# Fitting a minibinder to KdsD

This site on arabinose 5-phosphate isomerase KdsD, from Pseudomonadota, mixes nonpolar helical surfaces with acidic side chains and an N-terminal loop. A binder has to cover the greasy parts without stranding charged groups away from water. Here the candidate is a helical minibinder of 74 residues.

Target sequence: MAEERTVFQSISRKHVLSLGPHASVRDAAGVMTRANCGSVLIMEPPDIVLGILTERDLMTRVLAKGLDPDRTAVREVMTPNPICVSPETLVSDAVVLMLERGFRHLPLVSGTKILGVFSVRDALPREIGVALGQAEFNAQVNDVLG

Starting binder: SAEEILKEQERPKAKLILSTLSKDELASTMLTLIGIYKKNPESILGKLFMAILEATKKNPKYDEIYQEMKKRLQ

Computed backbone of the complex, before any changes:
Amino acid sequence: MAEERTVFQSISRKHVLSLGPHASVRDAAGVMTRANCGSVLIMEPPDIVLGILTERDLMTRVLAKGLDPDRTAVREVMTPNPICVSPETLVSDAVVLMLERGFRHLPLVSGTKILGVFSVRDALPREIGVALGQAEFNAQVNDVLG
Amino acid sequence: SAEEILKEQERPKAKLILSTLSKDELASTMLTLIGIYKKNPESILGKLFMAILEATKKNPKYDEIYQEMKKRLQ
């Protein structure tokens, strides 16, 4: 039997999707939509991670709060200073960390390089979500993993 | 009992997973789930691990996976 997968082996997107801290929430929604990606890193040159903004954050921190997406900067609603993991981190350890800390996305960092973002959708086959019931699986993962 | 009711709720989920994942996908999935189980056995994913393990116990198709997971538990 093979060894357990690492977070780097599990991610589907290895290119970093990013924006500067003054970009609008609308810009973030546009970028995530065009890339079909559930999160974006908020960064400053050369590779300084300031925060992470997710689809859930757009729902809970922008839409639900009645904020204007054209007049709200991503830095105002992002999760600042996200916890990062090494690319060699095992998927099970990453999921446990996510469950314990309430994170939904973990940036992968090796030295000064950002290699990608691990999300709950990278953790297990889609068939697991089907078996748990789509609503139940999403609620468990979304509520705990942020 | 409440424990028996909870076990019956997990059994259909385990059977669905066995019917939908290939043997290789199941093996990879169980490697991740056992790690979660060891740290959080009461989590929904930890409970799912045990339900799948039990469903493989008496199935010759999955005996290799069952034996490997038992080995990793002890």

Every structure and every effect on binding below comes from computation, not experiment. Each design adds substitutions to the running best, initially the starting binder, and is compared with it.

## Helix 2 and the surrounding helices

Q: Does T20E+L31E impair binding to the target?

A: Yes, predicted binding is severely impaired. Binder T20 originally rests against target E127, and binder L31 against target M1 through E4. Both substitutions put a negative charge near glutamates, so repulsion is plausible, though the design has no reliable bound structure to inspect.

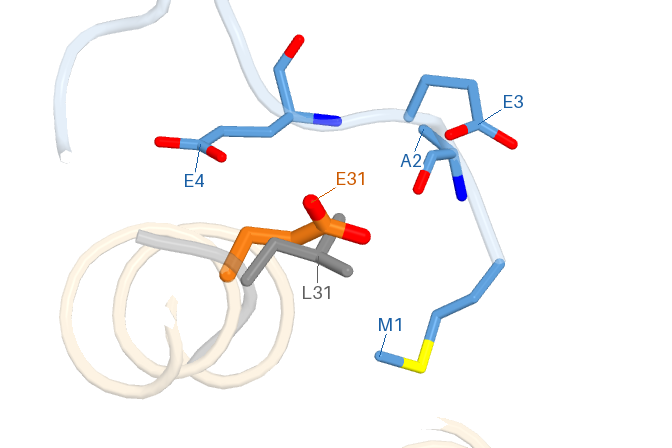
L31E, overlaid on the earlier pose near target M1, A2, E3 and E4, with the old side chain gray, the new one orange and target residues blue. Only one of the repeated predictions is pictured each time, with dashes for its possible hydrogen bonds; some don't hold up in repeat predictions, and the text doesn't count them.

Q: Tell me whether L48Y+E68M affects how the binder binds.

A: It seems to: modelled binding weakens greatly. Binder L48 in helix 3 had contacted target L132, and binder E68 in helix 4 had contacted target M1. Tyrosine may be too bulky or polar here, but the binder's placement becomes uncertain and either substitution could be responsible.

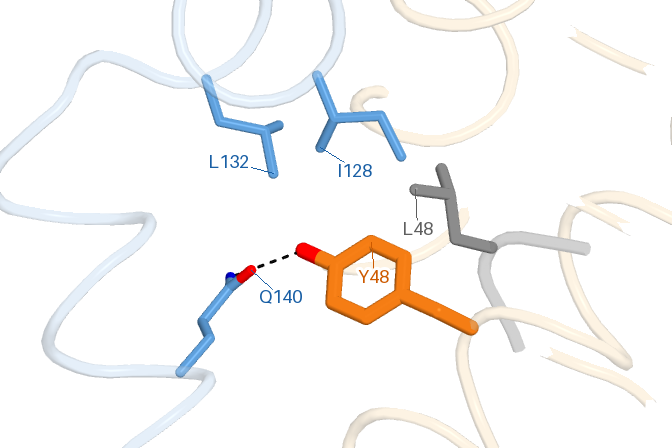
L48Y with target I128, L132 and Q140.

Q: Is L31K+T32K an upgrade?

A: No, it is a large predicted downgrade, with no dependable pose. These helix 2 positions had met the target's N-terminus and its V91, S92 and L124, respectively. A long, charged lysine may be hard to accommodate in the largely nonpolar space around binder T32.

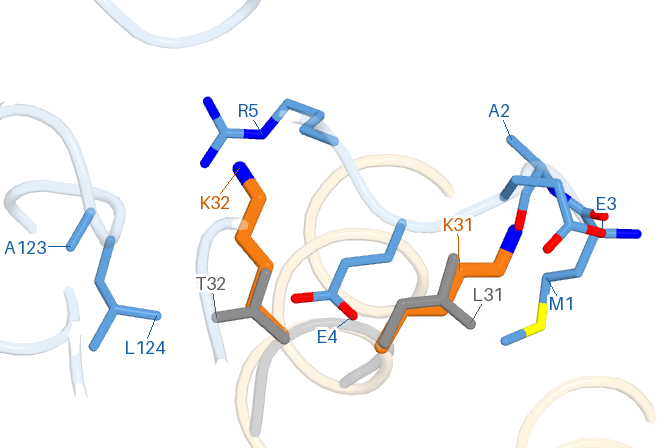
L31K+T32K, overlaid on the earlier pose near target M1 through R5, A123 and L124.

## Along helices 1 and 2

Q: If K13I+I17A were made, would binding suffer?

A: No, binding is expected to improve, and this becomes the running best. Binder I13 keeps the lysine's contacts with target A131 and L132 but gives up its salt bridge to E136. Binder A17 still meets target I128 but no longer reaches A131.

Helix 1 appears to resettle: binder A2, I5 and L6 gain contacts with target A139, N142 and A135, while binder L16 leaves target A131 and binder T20 and L21 leave target E127. A branched hydrocarbon with a smaller neighbour may suit this nonpolar face, though the substitutions share the credit.

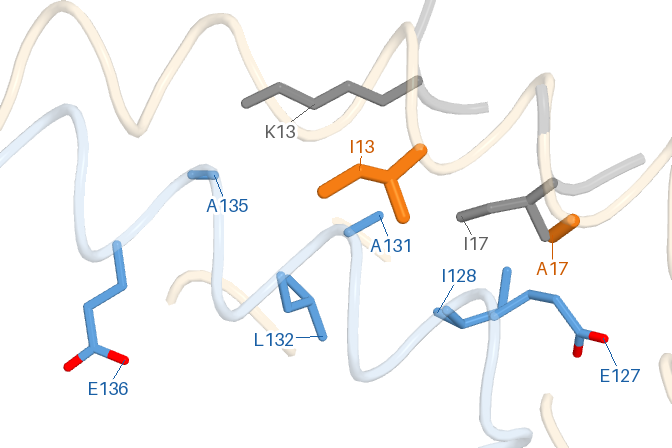
K13I+I17A with target E127, I128, A131, L132, A135 and E136.

Q: What happens to binding when the binder carries T32Y?

A: Computed binding deteriorates sharply. Binder T32 sits against target V91, whereas the tyrosine design finds no convincing placement. Since this substitution comes alone, it suggests that position 32 lacks room for a large aromatic ring.

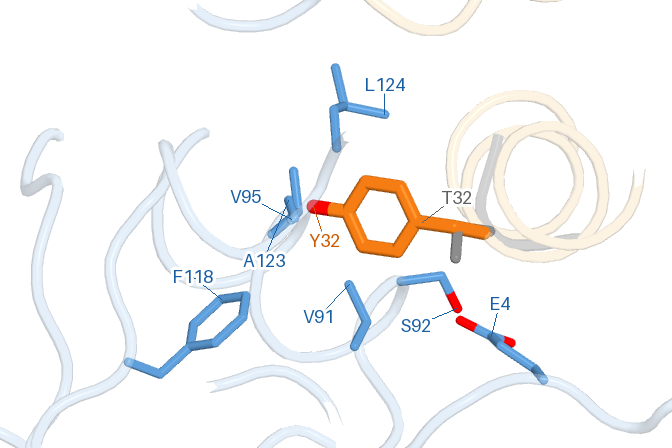
T32Y, overlaid on the earlier pose near target E4, V91, S92, V95, F118, A123 and L124.

Q: Is I5V+Q9V+L48G tolerated without loss of affinity?

A: No, predicted affinity falls. Binder V5 keeps target N142 and adds N138, while binder V9 keeps target A135. Glycine removes binder L48's slight contact with target I128. Binder A17 also loses that partner, although binder L16 gains target E127. With the valines preserving their contacts, one possible cause is glycine destabilizing helix 3.

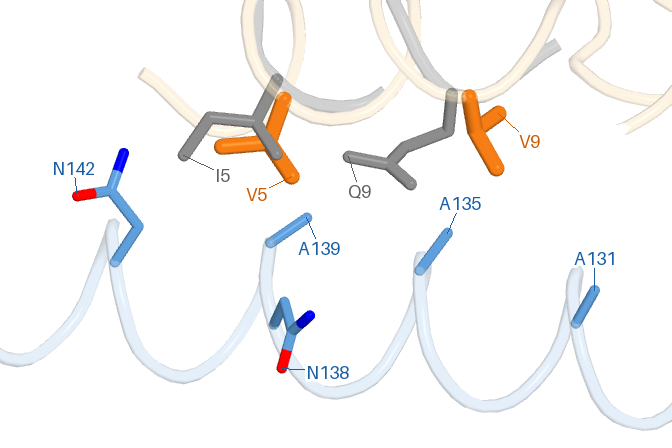
I5V+Q9V with target A131, A135, N138, A139 and N142.

Q: Does A2E+L31N+T32I impair binding?

A: Yes, heavily, according to the prediction. Binder A2 had touched target A139 and D143, with a backbone hydrogen bond to the latter. Glutamate instead brings a like charge near that aspartate, which is probably unfavorable. Binder N31 loses target E3 and E4, while binder I32 keeps target V91. Binder L6, A17 and E68 lose contacts too, so the disturbance is widespread.

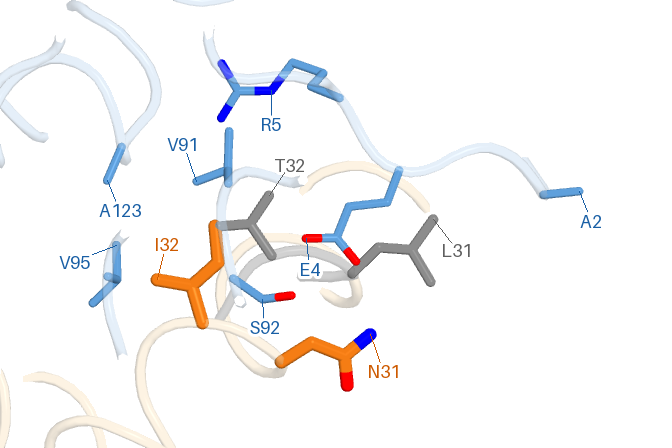
L31N+T32I with target A2, E4, R5, V91, S92, V95 and A123.

Q: Tell me whether Q9K+T29L affects binding.

A: It seems to: computed binding is much weaker. Both positions keep their partners, target A135 and P125. The losses lie elsewhere, between binder A17, L31 and L33 and target I128, E4 and L124, respectively. The binder may have shifted, but the local contacts do not explain why.

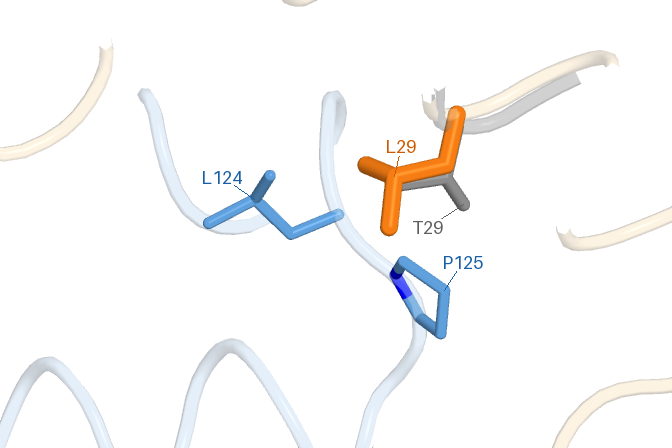
T29L with target L124 and P125.

## The loop after helix 2

Q: Is N40H an upgrade?

A: Yes, a predicted upgrade, and it joins the running best. Binder N40 only grazes target V96 and E100. Histidine lies against target V96, L99 and E100 and hydrogen-bonds to the glutamate. Its ring offers both a packing surface and polar nitrogens, which plausibly suits this mixed patch. The gain comes despite binder K39 losing its salt bridge to target D93 and binder T29 losing target P125.

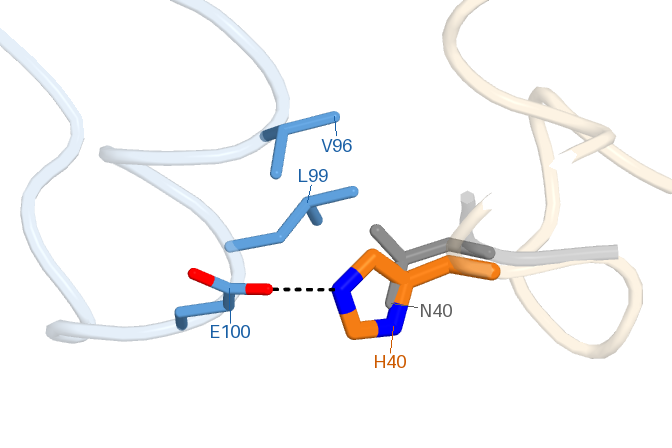
N40H with target V96, L99 and E100.

## Helix 3 and the outer helices

Q: If L48W+M69K were made, would binding suffer?

A: Yes, it is predicted to suffer. Binder L48 lightly touches target L124, I128 and L132, but the larger tryptophan only brushes L132. Binder K69 loses methionine's faint contact with target M1. Binder T29 regains target P125, yet binder I13, I44 and E68 each lose a partner. The added bulk may disturb neighbouring packing, though the lysine could also contribute.

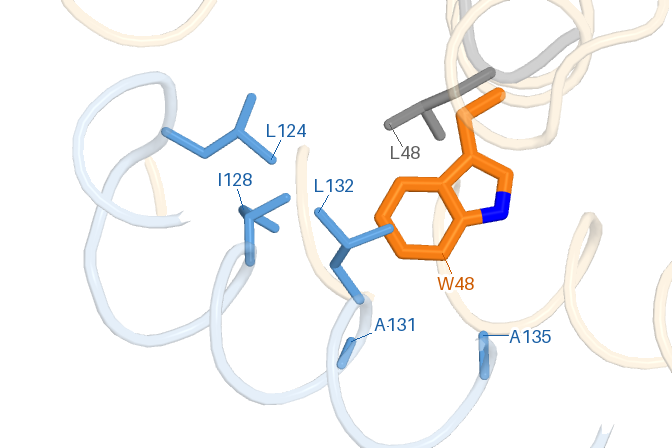
L48W with target L124, I128, A131, L132 and A135.

Q: What happens to binding when the binder carries I5M?

A: Modelled binding stays about level, so binder I5 is retained. Methionine keeps target N142 and also reaches A139. An extra contact from a flexible side chain near the end of helix 1 apparently adds little.

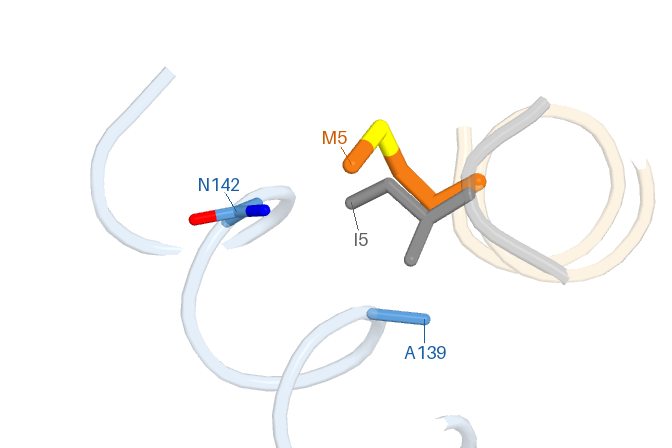
I5M with target A139 and N142.

Q: Is A27L+K39T+L45E tolerated without loss of affinity?

A: No, computed affinity drops. Binder L27 trades a faint contact with target M1 for packing against target A2, and binder T29 regains target P125. However, the shorter binder T39 scarcely reaches target V96. Binder L45 had skimmed target V95, L124 and L132, whereas glutamate only skims L99. A carboxylate in such nonpolar surroundings is a likely cost.

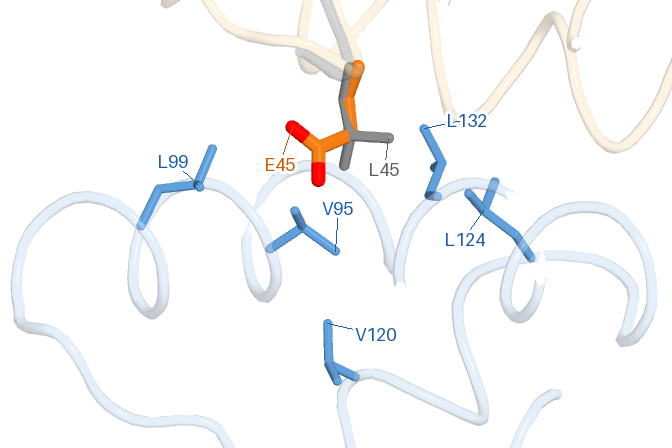
L45E with target V95, L99, V120, L124 and L132.

Q: Does A2S+P12K+L45F impair binding?

A: No, it improves predicted binding, and all three substitutions enter the running best. Where leucine made only glancing contact, binder F45 settles against target V95, V120, A123 and L124. Binder S2 loses target A139, and position 12 has no lasting target contact as either proline or lysine. Filling the hydrophobic patch is an attractive explanation, but removing a proline could also steady helix 1, and neither effect is isolated.

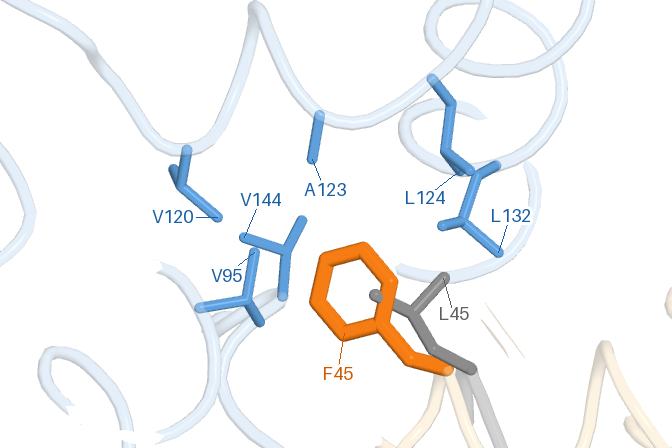
L45F with target V95, V120, A123, L124, L132 and V144.

Q: Tell me whether E42N+E64S+E68K affects binding.

A: It doesn't appear to in the prediction, and the running best stands. Binder positions 42 and 64 make no persistent target contact before or after. Position 68 exchanges packing against target M1 for a light touch on target A2. These peripheral charges seem to matter little together.

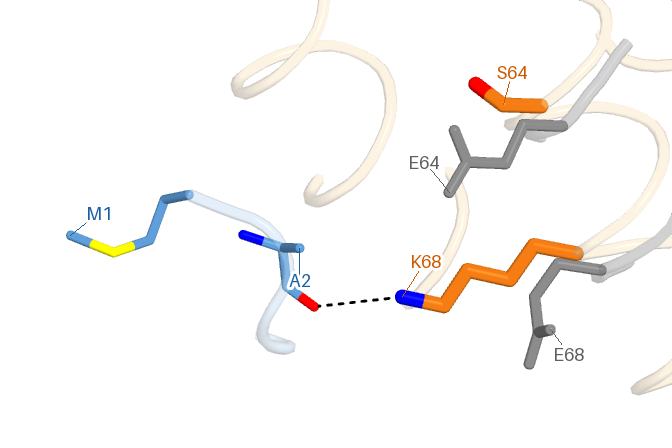
E64S+E68K with target M1 and A2.

## The contact faces of helices 1 and 2

Q: Is A17S an upgrade?

A: No, more of a predicted sidegrade, so alanine stays. Serine loosens the contact with target I128. It is nearly as small as alanine, which may explain why its hydroxyl is tolerated.

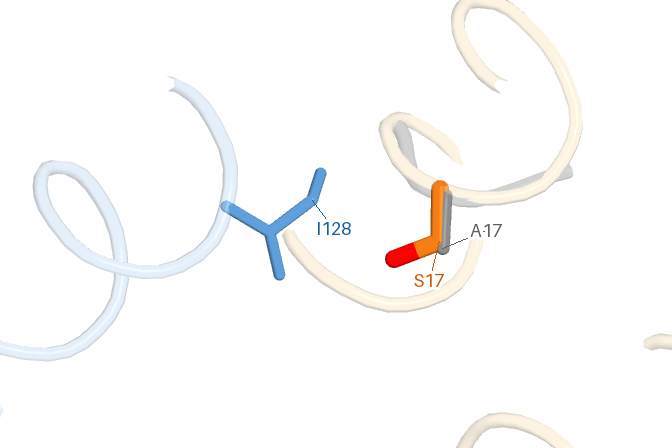
A17S with target I128.

Q: If T32H+L48I were made, would binding suffer?

A: Yes, modelled binding would suffer. Binder H32 keeps target E4 and V91, exchanges S92 for R5, and hydrogen-bonds to the backbone of target A123. Binder I48 meets target L132 in place of leucine's faint contacts with L124 and I128. These contacts do not explain the decline, although crowding by the histidine ring would be consistent with T32Y.

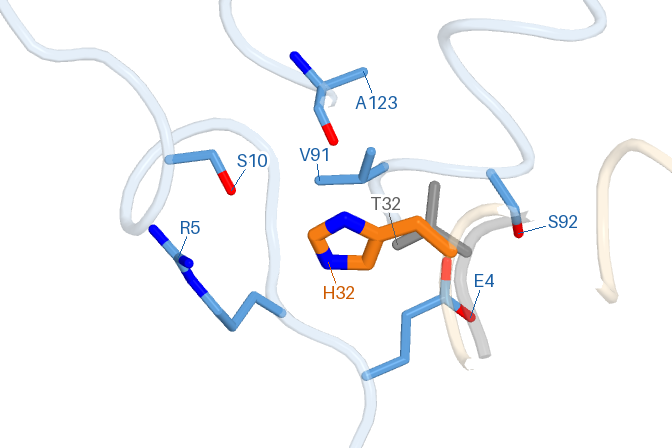
T32H with target E4, R5, S10, V91, S92 and A123.

Q: What happens to binding when the binder carries I13V+T20V+K58E?

A: Binding is expected to stay level, and the substitutions are not kept. Binder V13 covers target A131 and L132 as isoleucine does, suggesting that either branched hydrocarbon serves. Binder V20 rests against target E127, which threonine only grazed, and binder position 58 remains without a stable target contact.

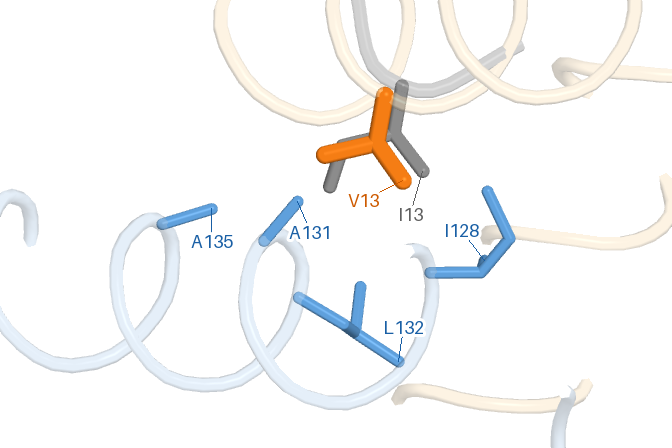
I13V with target I128, A131, L132 and A135.

Q: Is L31N+T32I tolerated without loss of affinity?

A: Yes, with predicted affinity about unchanged, so the running best stands. Binder N31 replaces packing against target E3 and E4 with a hydrogen bond to the backbone of target A2. Binder I32 keeps target E4 and V91 but loses S92, and binder H40 loses target L99. This tolerance points to A2E as the main liability in A2E+L31N+T32I, although the rest of the binder differs between the two comparisons.

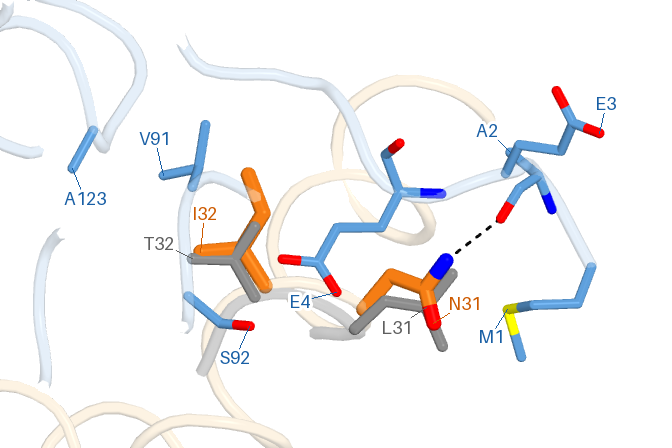
L31N+T32I with target M1 through E4, V91, S92 and A123.

## The whole interface

The best design overall carries A2S+P12K+K13I+I17A+N40H+L45F. It is predicted to bind far better than the starting binder, with a confidently modelled interface.

Final sequence: SSEEILKEQERKIAKLALSTLSKDELASTMLTLIGIYKKHPESIFGKLFMAILEATKKNPKYDEIYQEMKKRLQ

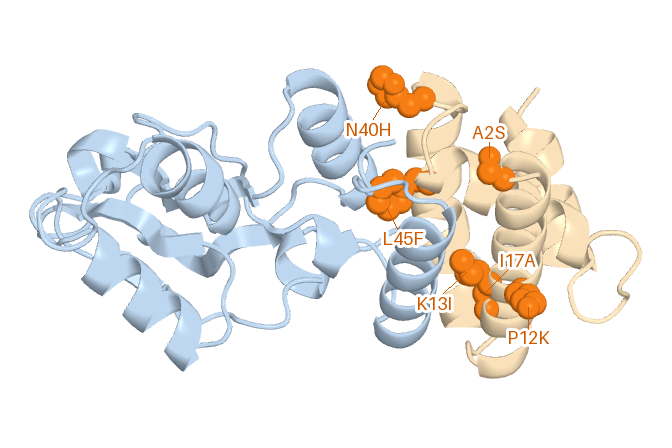
The final complex, with the target pale blue, the binder pale orange and side chains that differ from the start as orange spheres.

The predictions favor a nonpolar centre: binder F45 against target V95, V120, A123 and L124, supported by binder L33, I36 and I44. On helix 1 they favor isoleucine or valine at position 13, facing target A131 and L132, with a small residue at 17 beside target I128. At the polar edge they favor histidine at 40, which both packs and hydrogen-bonds to target E100.

Binder position 32 fares best with a compact, branched side chain, threonine or isoleucine, and designs with a ring or lysine there fare worse. Leucine is the safest choice at 48, although every alternative comes with other substitutions. With the same caveat, the predictions argue against glutamate at binder positions 2, 20 and 31, near the target's acids, and at 45, against its hydrophobic patch.